What makes a nanobody a better predicted binder of NADH-quinone oxidoreductase subunit C

The target is NADH-quinone oxidoreductase subunit C from the Bacteroidota/Chlorobiota group, possibly one domain of it, with this sequence: MNNEELKQKINTLTDKAEFSEEGSEFLNVIIPPEALHSLASSLKFDNDTKFDFLFCLSGVDWITHLMTVYHLTSTELKHTLVLKVKIHDRENPEVDTVCDLWRTAEFHEREVYDLFGIKFRNHPDLRRILLDDDWKGFPLRKDYKDEVNIVEF
The binder is a nanobody, numbered straight along the chain from 1, and it starts as: QVQLQESGGGLEQPGGSLRLSCATSGVDFGLHILGWYRQAPGKQRELVATFLLTGKTKYADFVEGRFTISRDNAKNTVYLQMNGLRPEDTAVYYCHAIVFYLETSTEEHYWGQGTQVTVSS

This is the structural model for those sequences.
């Protein structure tokens, strides 16, 4: 599918999507956290989409909100989209895991958790990956201050 | 088996430069994080710079643009170029890898032996 066909298809799968193509080759789909797992599952298993490959999962801090960003491709159908989850709760940011859909997400979600503090509901082993378990704060957050960890010895 | 071997440490003056190298083996066939940590006496081991799973680089705030991580996949080597060295950069620098195993849902952490960097006046 091209970007317009994907947009039409996604509108049949959810009523919660916003779309952007500005400055991007790939269709960008923006959803709230509650829509993530249902839409992701449909994108993977629907015969018209078959998004079998998650090749990038990242976090973003826009100050006003956090975001998780999923780069999805179909190896069979040769189409790609960018799925974005807008998270307004900076104090308790949370989305559903997608590691049941794409196994590589298990480790990418731990990286995002470690650096941004975004929790992944139903993740089988959500813990830090780069930083020590007793590390205070999340270093890629815009409000991060490292003053507590500097003096811990 | 994964092996990491650092080189390039030594004694340098403030404002000087060093290039650390880490020869890697057994890392290139999968999902991994690869970078540099340091530990000064009496301090916790701290991240200096790393390649993330996304392929983007992360630098500690204290780096302040003075250090650059790079890699040469043909040589299986990761580098840390350190410019504008300061006495507070004195530490043991460790090459670090995290290798992820999807079939078992596990990861393994690997550390080099470390290379001493000493910055004196």
């Amino acid at each position: 599918m091209n970007n317009e066909e994907l947009k039409q298809k996604i509108n049949t799968l959810t009523d919660k999507a916003e779309f952007s193509e500005e400055g991007s080759e790939f269709l960008n789909v923006i959803i709230p956290p509650e829509a993530l797992h249902s839409l992701a599952s449909s994108l993977k298993f629907d015969n018209d989409t078959k998004f079998d490959f998650l090749f990038c999962l990242s976090g973003v801090d826009w100050i006003t909100h956090l975001m998780t960003v999923y780069h999805l491709t179909s190896t069979e159908l040769k189409h790609t989209l960018v799925l974005k989850v807008k998270i307004h709760d900076r104090e308790n940011p949370e989305v559903d895991t997608v590691c049941d859909l794409w196994r590589t997400a298990e480790f990418h979600e731990r990286e995002v958790y470690d650096l941004f503090g975004i929790k992944f509901r139903n993740h089988p082993d959500l813990r830090r990956i780069l930083l020590d378990d007793d590390w205070k704060g999340f270093p890629l957050r815009k409000d991060y201050k490292d003053e507590v960890n500097i003096v811990e010895f | 088996q994964v092996q990491l071997q650092e080189s390039g440490g030594g004694l340098e003056q403030p404002g000087g430069s060093l290039r650390l190298s880490c020869a890697t083996s057994g890392v290139d066939f999968g999902l991994h994080i690869l970078g540099w940590y340091r530990q000064a006496p009496g301090k916790q081991r701290e991240l200096v710079a790393t390649f993330l799973l996304t392929g983007k680089t992360k630098y500690a705030d204290f780096v302040e643009g003075r250090f650059t991580i790079s890699r040469d996949n043909a040589k299986n080597t990761v580098y840390l170029q350190m410019n504008g060295l300061r006495p507070e950069d004195t530490a043991v620098y460790y090459c670090h890898a995290i290798v992820f195993y999807l079939e078992t849902s596990t990861e393994e952490h690997y550390w080099g032996q470390g290379t001493q960097v000493t910055v004196s006046s």
Every structure and every verdict on binding below comes from computation, not from an experiment.

The first mutant carries two mutations, I33L in CDR1 and T54N in CDR2, and it is predicted to strongly destabilize the complex. The starting design therefore stays the incumbent. In it, binder I33 packs against target L130, and binder T54 sits against target C56. With both mutations in place the model no longer settles on a trustworthy pose, so there are no new contacts to compare. I33L is a mild swap between two greasy side chains, while T54N puts a larger, more polar amide beside C56, which may suit that spot less well. Since the two were made together, neither can be blamed alone.

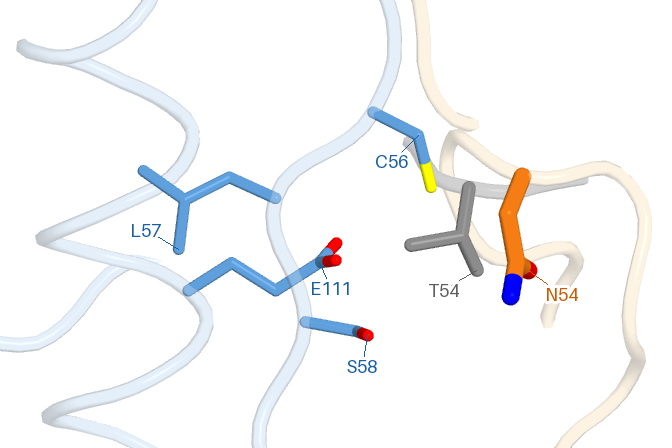
Close-up of T54N laid onto the earlier design's pose, with the old side chain in gray, the new one in orange and target residues C56, L57, S58 and E111 in blue. These views use one predicted model apiece and draw its polar contacts as dashes; only those that persist from model to model count as bonds in the text.

Next comes a mutant with L31V in CDR1 and L102I in CDR3. It is predicted to destabilize the complex, and the incumbent is unchanged. Binder L31 packs on target F107, and V31 loses that contact. At the other position little moves: I102 keeps the hydrogen bond from its backbone to target R103 and still packs on R103, T104 and F107. The likely weak point is valine, which is shorter than leucine and may not reach the aromatic ring of F107, though this pair alone cannot prove it.

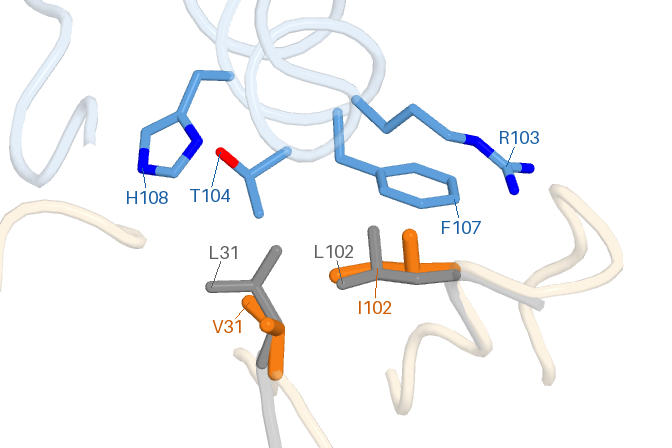
Close-up of L31V and L102I beside target residues R103, T104, F107 and H108.

The third mutant combines L52P in CDR2 with S105N in CDR3, and the prediction is a strongly destabilized complex. The incumbent remains the starting design. There, binder L52 packs on target E111 and L115, and binder S105 hydrogen-bonds to target E106. The mutant has no reliable modelled pose, so the fate of either contact is unknown. Proline restricts the backbone and offers less greasy surface than leucine, which could well upset this part of CDR2, but S105N may contribute too.

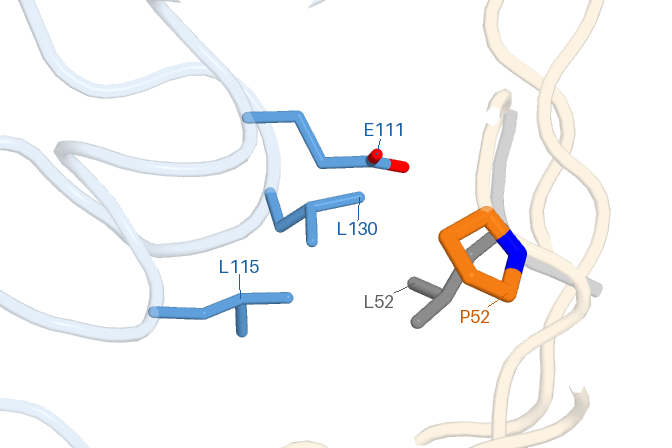
Close-up of L52P beside target residues E111, L115 and L130.

T54S and K56R, both in CDR2, make up the fourth mutant. Together they are predicted to stabilize the complex, so this design becomes the new incumbent. T54 had packed on target C56; S54 gives that up, and its backbone now hydrogen-bonds to target E111. K56 had no steady partner, whereas the side chain of R56 hydrogen-bonds to the backbone of target G59. One contact is lost elsewhere, between binder I33 and target L130. Arginine keeps lysine's positive charge but has more groups able to hydrogen-bond, which may help it find a partner here. How the gain divides between the two mutations is not known.

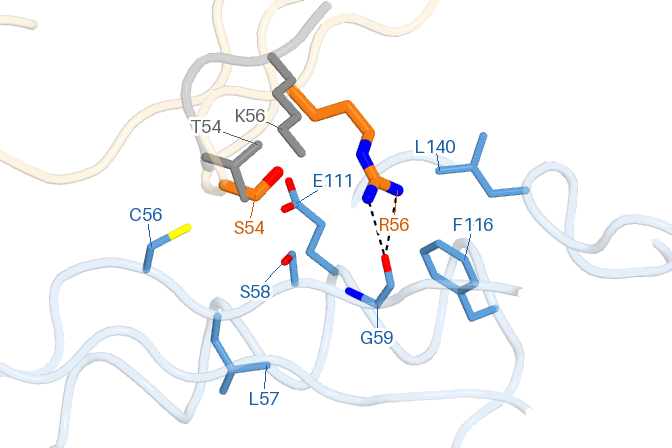
Close-up of T54S and K56R beside target residues C56, L57, S58, G59, E111, F116 and L140.

The fifth mutant returns to position 52 with a single mutation, L52N. It is predicted to strongly destabilize the complex, and the incumbent holds. Binder L52 lies against target E111 and L115, and with asparagine there the model finds no dependable pose. With only one mutation, the effect belongs to this position. A plausible reason is that a polar amide is a poor substitute for a greasy side chain next to L115.

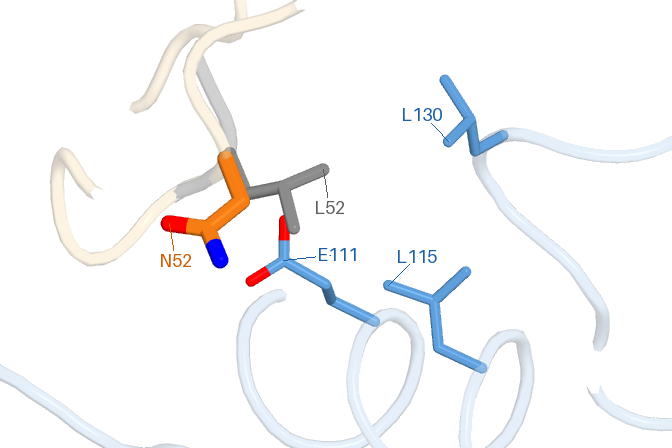
Close-up of L52N laid onto the earlier design's pose, beside target residues E111, L115 and L130.

L52F tests the same position with a side chain that stays greasy. This mutant, too, is predicted to strongly destabilize the complex, and the incumbent is kept. Once again the pose cannot be trusted, so what happens to the contacts with target E111 and L115 is unclear. Polarity cannot be the explanation this time. Phenylalanine is bulkier than leucine, so the space at this point may simply be too tight for it.

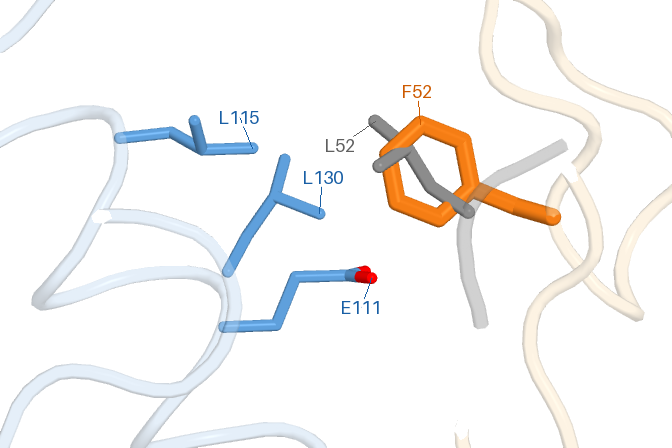
Close-up of L52F laid onto the earlier design's pose, beside target residues E111, L115 and L130.

In CDR3, the mutation F100Y gives a mutant that is predicted to destabilize the complex, leaving the incumbent in place. F100 packs on target F107 and I129. Y100 gains a hydrogen bond to target E106 and keeps F107, but loses I129. Around it, binder I33 picks up F107 and L130, and binder I98 picks up F107, while S54 loses its backbone hydrogen bond to E111 and L102 loses its packing on F107. The tally is mixed and does not settle the matter. Tyrosine's added hydroxyl may be unwelcome in a mostly greasy spot, even with a new hydrogen bond to show for it.

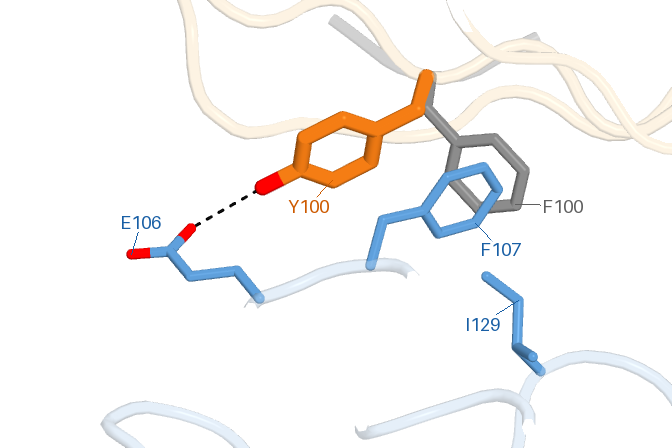
Close-up of F100Y beside target residues E106, F107 and I129.

The eighth mutant changes both CDR2 positions of the incumbent again, with S54Q and R56T. It is predicted to destabilize the complex, so S54 and R56 stay. Q54 looks busy: it packs on target C56, and its side chain hydrogen-bonds to H108 and to the backbone of L57. What goes missing is the backbone hydrogen bond from position 54 to E111. T56 has no steady contact, so the bond to the backbone of G59 is gone as well, though I33 regains L130. Threonine is shorter than arginine and carries no charge, which may explain the loss at 56. The lesson is that more contacts at one residue need not mean a better predicted complex.

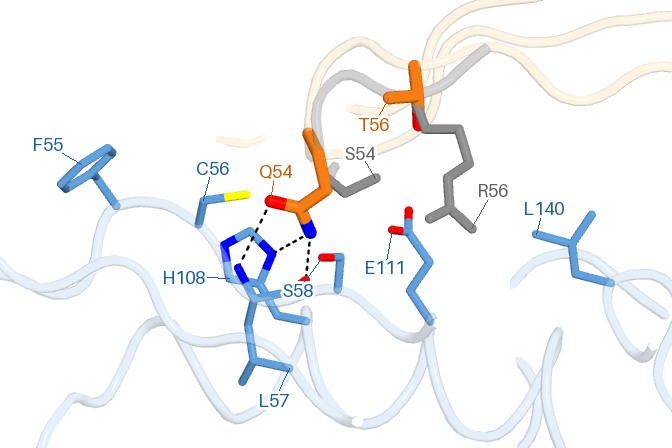
Close-up of S54Q and R56T beside target residues F55, C56, L57, S58, H108, E111 and L140.

F29S in CDR1 and F100V in CDR3 come next, as a pair. This mutant is predicted to strongly stabilize the complex, and it takes over as the incumbent. Position 29 has no steady target contact before or after. V100 still packs on target F107 but lets go of I129. The whole pose shifts: I33 gains L130 and binder Q44 gains W135, while S54 loses its bond to E111, R56 its bond to G59, and K58 its packing on P139. Binder E46 also ends up near target D146, two negative charges close together. This list does not account for so large a gain. Perhaps the smaller valine lets the binder settle differently, but F29S was never tried alone, so the credit stays shared.

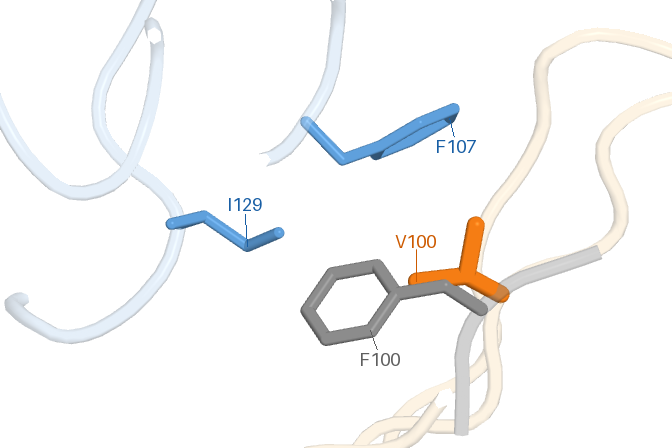
Close-up of F100V beside target residues F107 and I129.

The tenth mutant has one mutation, K58F, at the end of CDR2. It is predicted to stabilize the complex and becomes the incumbent. K58 packed on target L140; F58 packs on both P139 and L140. The pose shifts again, with binder L47 and T50 now against L130 and I33 moving from L130 to I129. In exchange, Y37 loses its side-chain hydrogen bond to the backbone of L130, and Q44 loses W135. A likely reason for the gain is that a flat, greasy aromatic ring suits proline and leucine better than a charged lysine does.

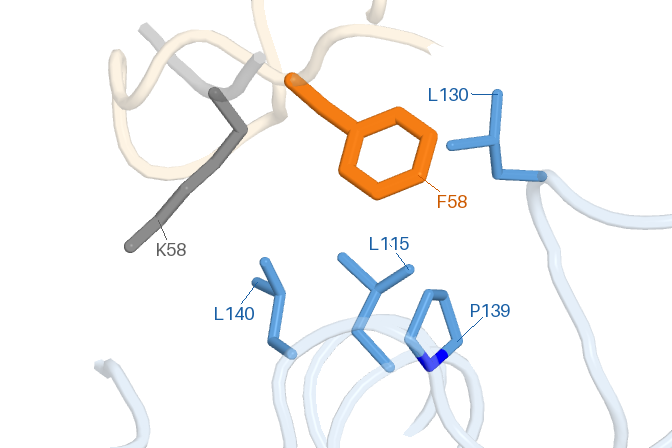
Close-up of K58F beside target residues L115, L130, P139 and L140.

L53N in CDR2 and V100T in CDR3 form the next mutant, which is predicted to strongly destabilize the complex. The incumbent stays. L53 packs on target F107, H108 and E111, and its backbone hydrogen-bonds to E111. N53 keeps that backbone bond and adds one from its side chain to E111, but its packing shrinks to E111 alone. T100 still packs on F107, as V100 did. Swapping greasy surface for polar groups beside F107 is a reasonable suspect, though the two mutations are not separated here.

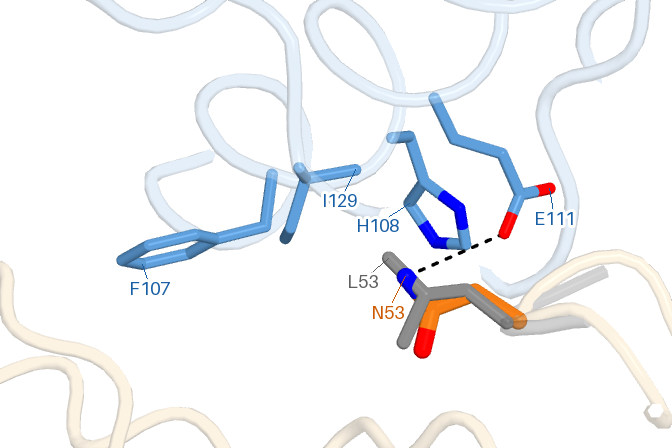
Close-up of L53N beside target residues F107, H108, E111 and I129.

L102I now appears by itself, and this mutant is predicted to be neutral, so the incumbent is kept. I102 retains the backbone hydrogen bond to target R103 and the packing on T104 and F107, and adds packing on R103. Leucine and isoleucine are equally greasy and alike in size, which fits the lack of effect. It also makes L31V the more likely culprit in the second mutant, although the background has changed since then.

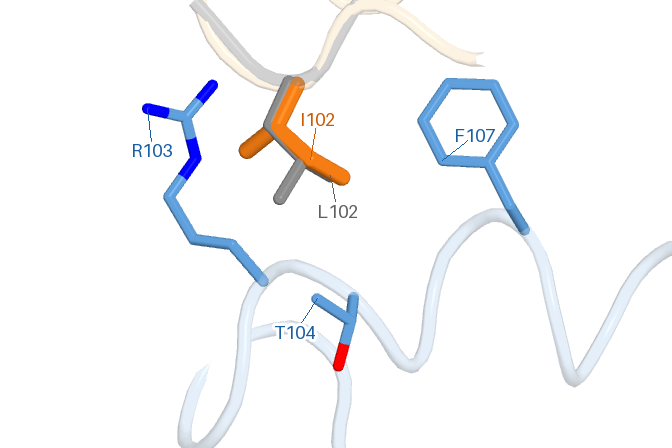
Close-up of L102I beside target residues R103, T104 and F107.

The mutation L53W puts a much larger side chain at position 53, and the mutant is predicted to strongly destabilize the complex. The incumbent does not change. W53 keeps every direct contact of L53: F107, H108 and E111, plus the backbone bond to E111. The differences lie around it. I33 loses I129, L47 loses L130 and S54 loses its backbone bond to E111, while Y37 regains its bond to the backbone of L130, L102 packs on R103 and S105 hydrogen-bonds to R103. The bulk of tryptophan may push neighboring parts of the binder out of place, but the contacts explain the size of the drop only in part.

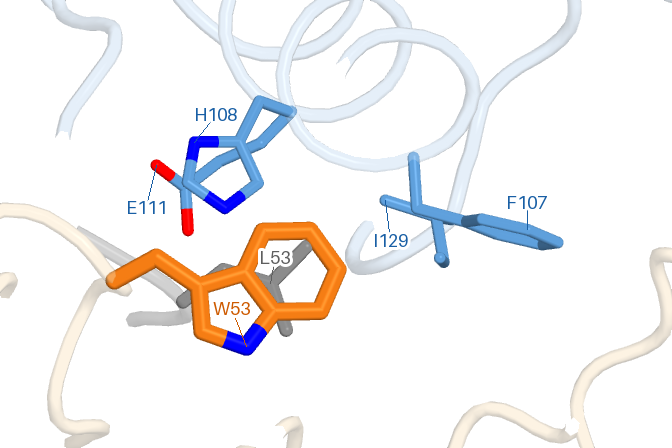
Close-up of L53W beside target residues F107, H108, E111 and I129.

At the same position, L53S goes small and polar. This mutant is also predicted to strongly destabilize the complex, and the incumbent survives. S53 keeps the backbone bond to E111, and its side chain hydrogen-bonds to H108 and E111, yet the packing on F107 is gone, and S54 loses its own backbone bond to E111. Serine probably offers too little greasy surface to replace leucine, and the new hydrogen bonds do not appear to make up for it.

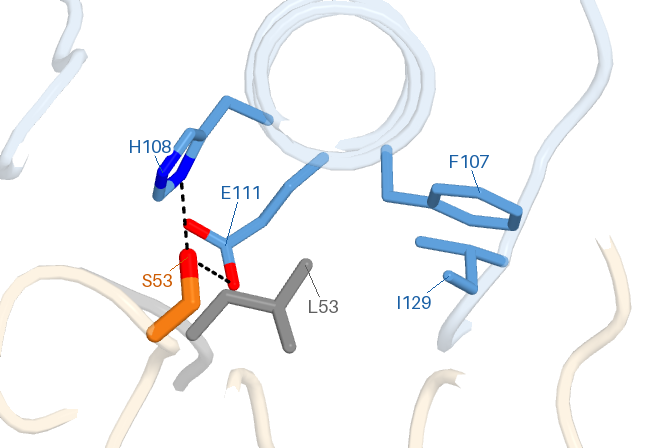
Close-up of L53S beside target residues F107, H108, E111 and I129.

R56H is predicted to be neutral, and the incumbent is retained. Since the pose shifted, R56 only grazes target G59, F116 and L140, and H56 only grazes S58. Elsewhere F58 gains L115 and L102 gains R103. With so little contact at stake, a small effect is unsurprising.

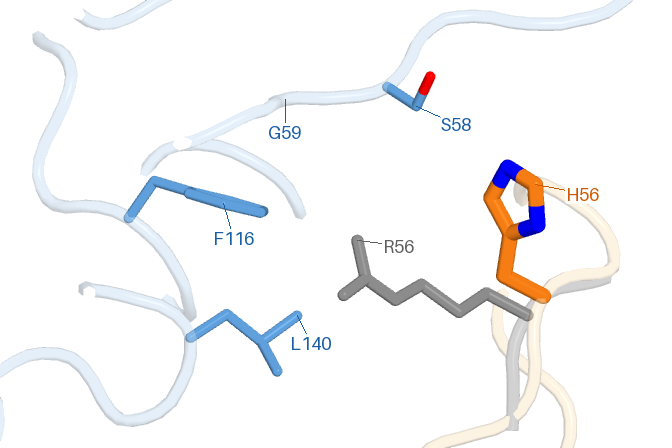
Close-up of R56H beside target residues S58, G59, F116 and L140.

The last mutant pairs T106R with E107P in CDR3, and it is predicted to destabilize the complex, so the incumbent stands. Position 106 skims target F107 with either residue. E107, however, forms a salt bridge with target R110 and R127; P107 packs on F107 instead, and I98 loses I129. Proline has no charge to offer the two arginines, which is the likeliest reason for the drop, though T106R cannot be ruled out as a contributor.

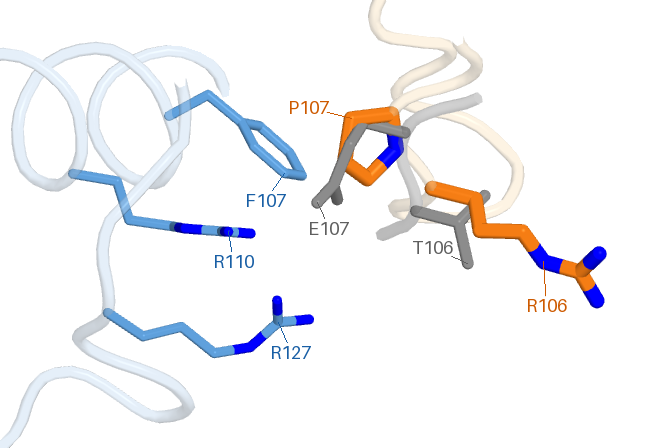
Close-up of T106R and E107P beside target residues F107, R110 and R127.

The best design is therefore the K58F mutant, which carries F29S, T54S, K56R, K58F and F100V, and is predicted to be strongly stabilized relative to the start: QVQLQESGGGLEQPGGSLRLSCATSGVDSGLHILGWYRQAPGKQRELVATFLLSGRTFYADFVEGRFTISRDNAKNTVYLQMNGLRPEDTAVYYCHAIVVYLETSTEEHYWGQGTQVTVSS

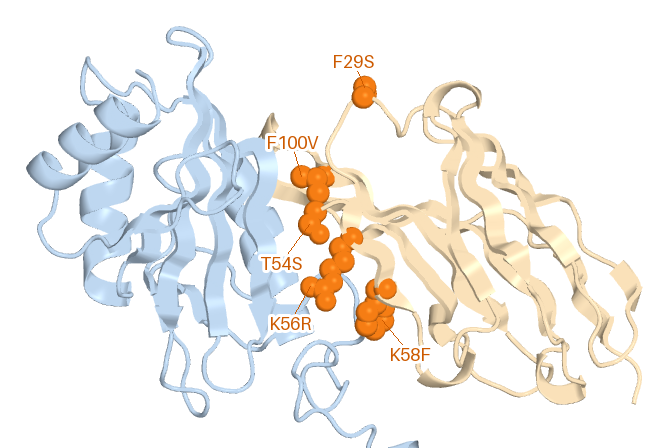
The whole final complex, with the target in pale blue, the binder in pale orange and the side chains that differ from the start as orange spheres.

What does this target want from a binder? Above all, the predictions favor leucine at 52 and 53. L52 faces E111 and L115, and neither asparagine nor phenylalanine is tolerated there. L53 faces F107, H108 and E111; serine and tryptophan each fail alone, and asparagine fails alongside V100T. Extra hydrogen bonds or extra bulk do not replace a medium-sized greasy side chain. At 58, an aromatic ring against P139 and L140 is favored over lysine.

In CDR3, keep a negative charge at 107 for R110 and R127. At 100, valine against F107 looks better than phenylalanine or tyrosine, with the doubt that it arrived together with F29S. Position 102 accepts leucine or isoleucine. In CDR1, leucine at 31 looks safer than valine, while I33 has been tested only in a pair. Serine at 54 has done best so far, also in company, and 56 matters little in the final pose, where arginine and histidine come out level. One thing to watch is negative charge near D146, since D61 of the final binder already sits close to it.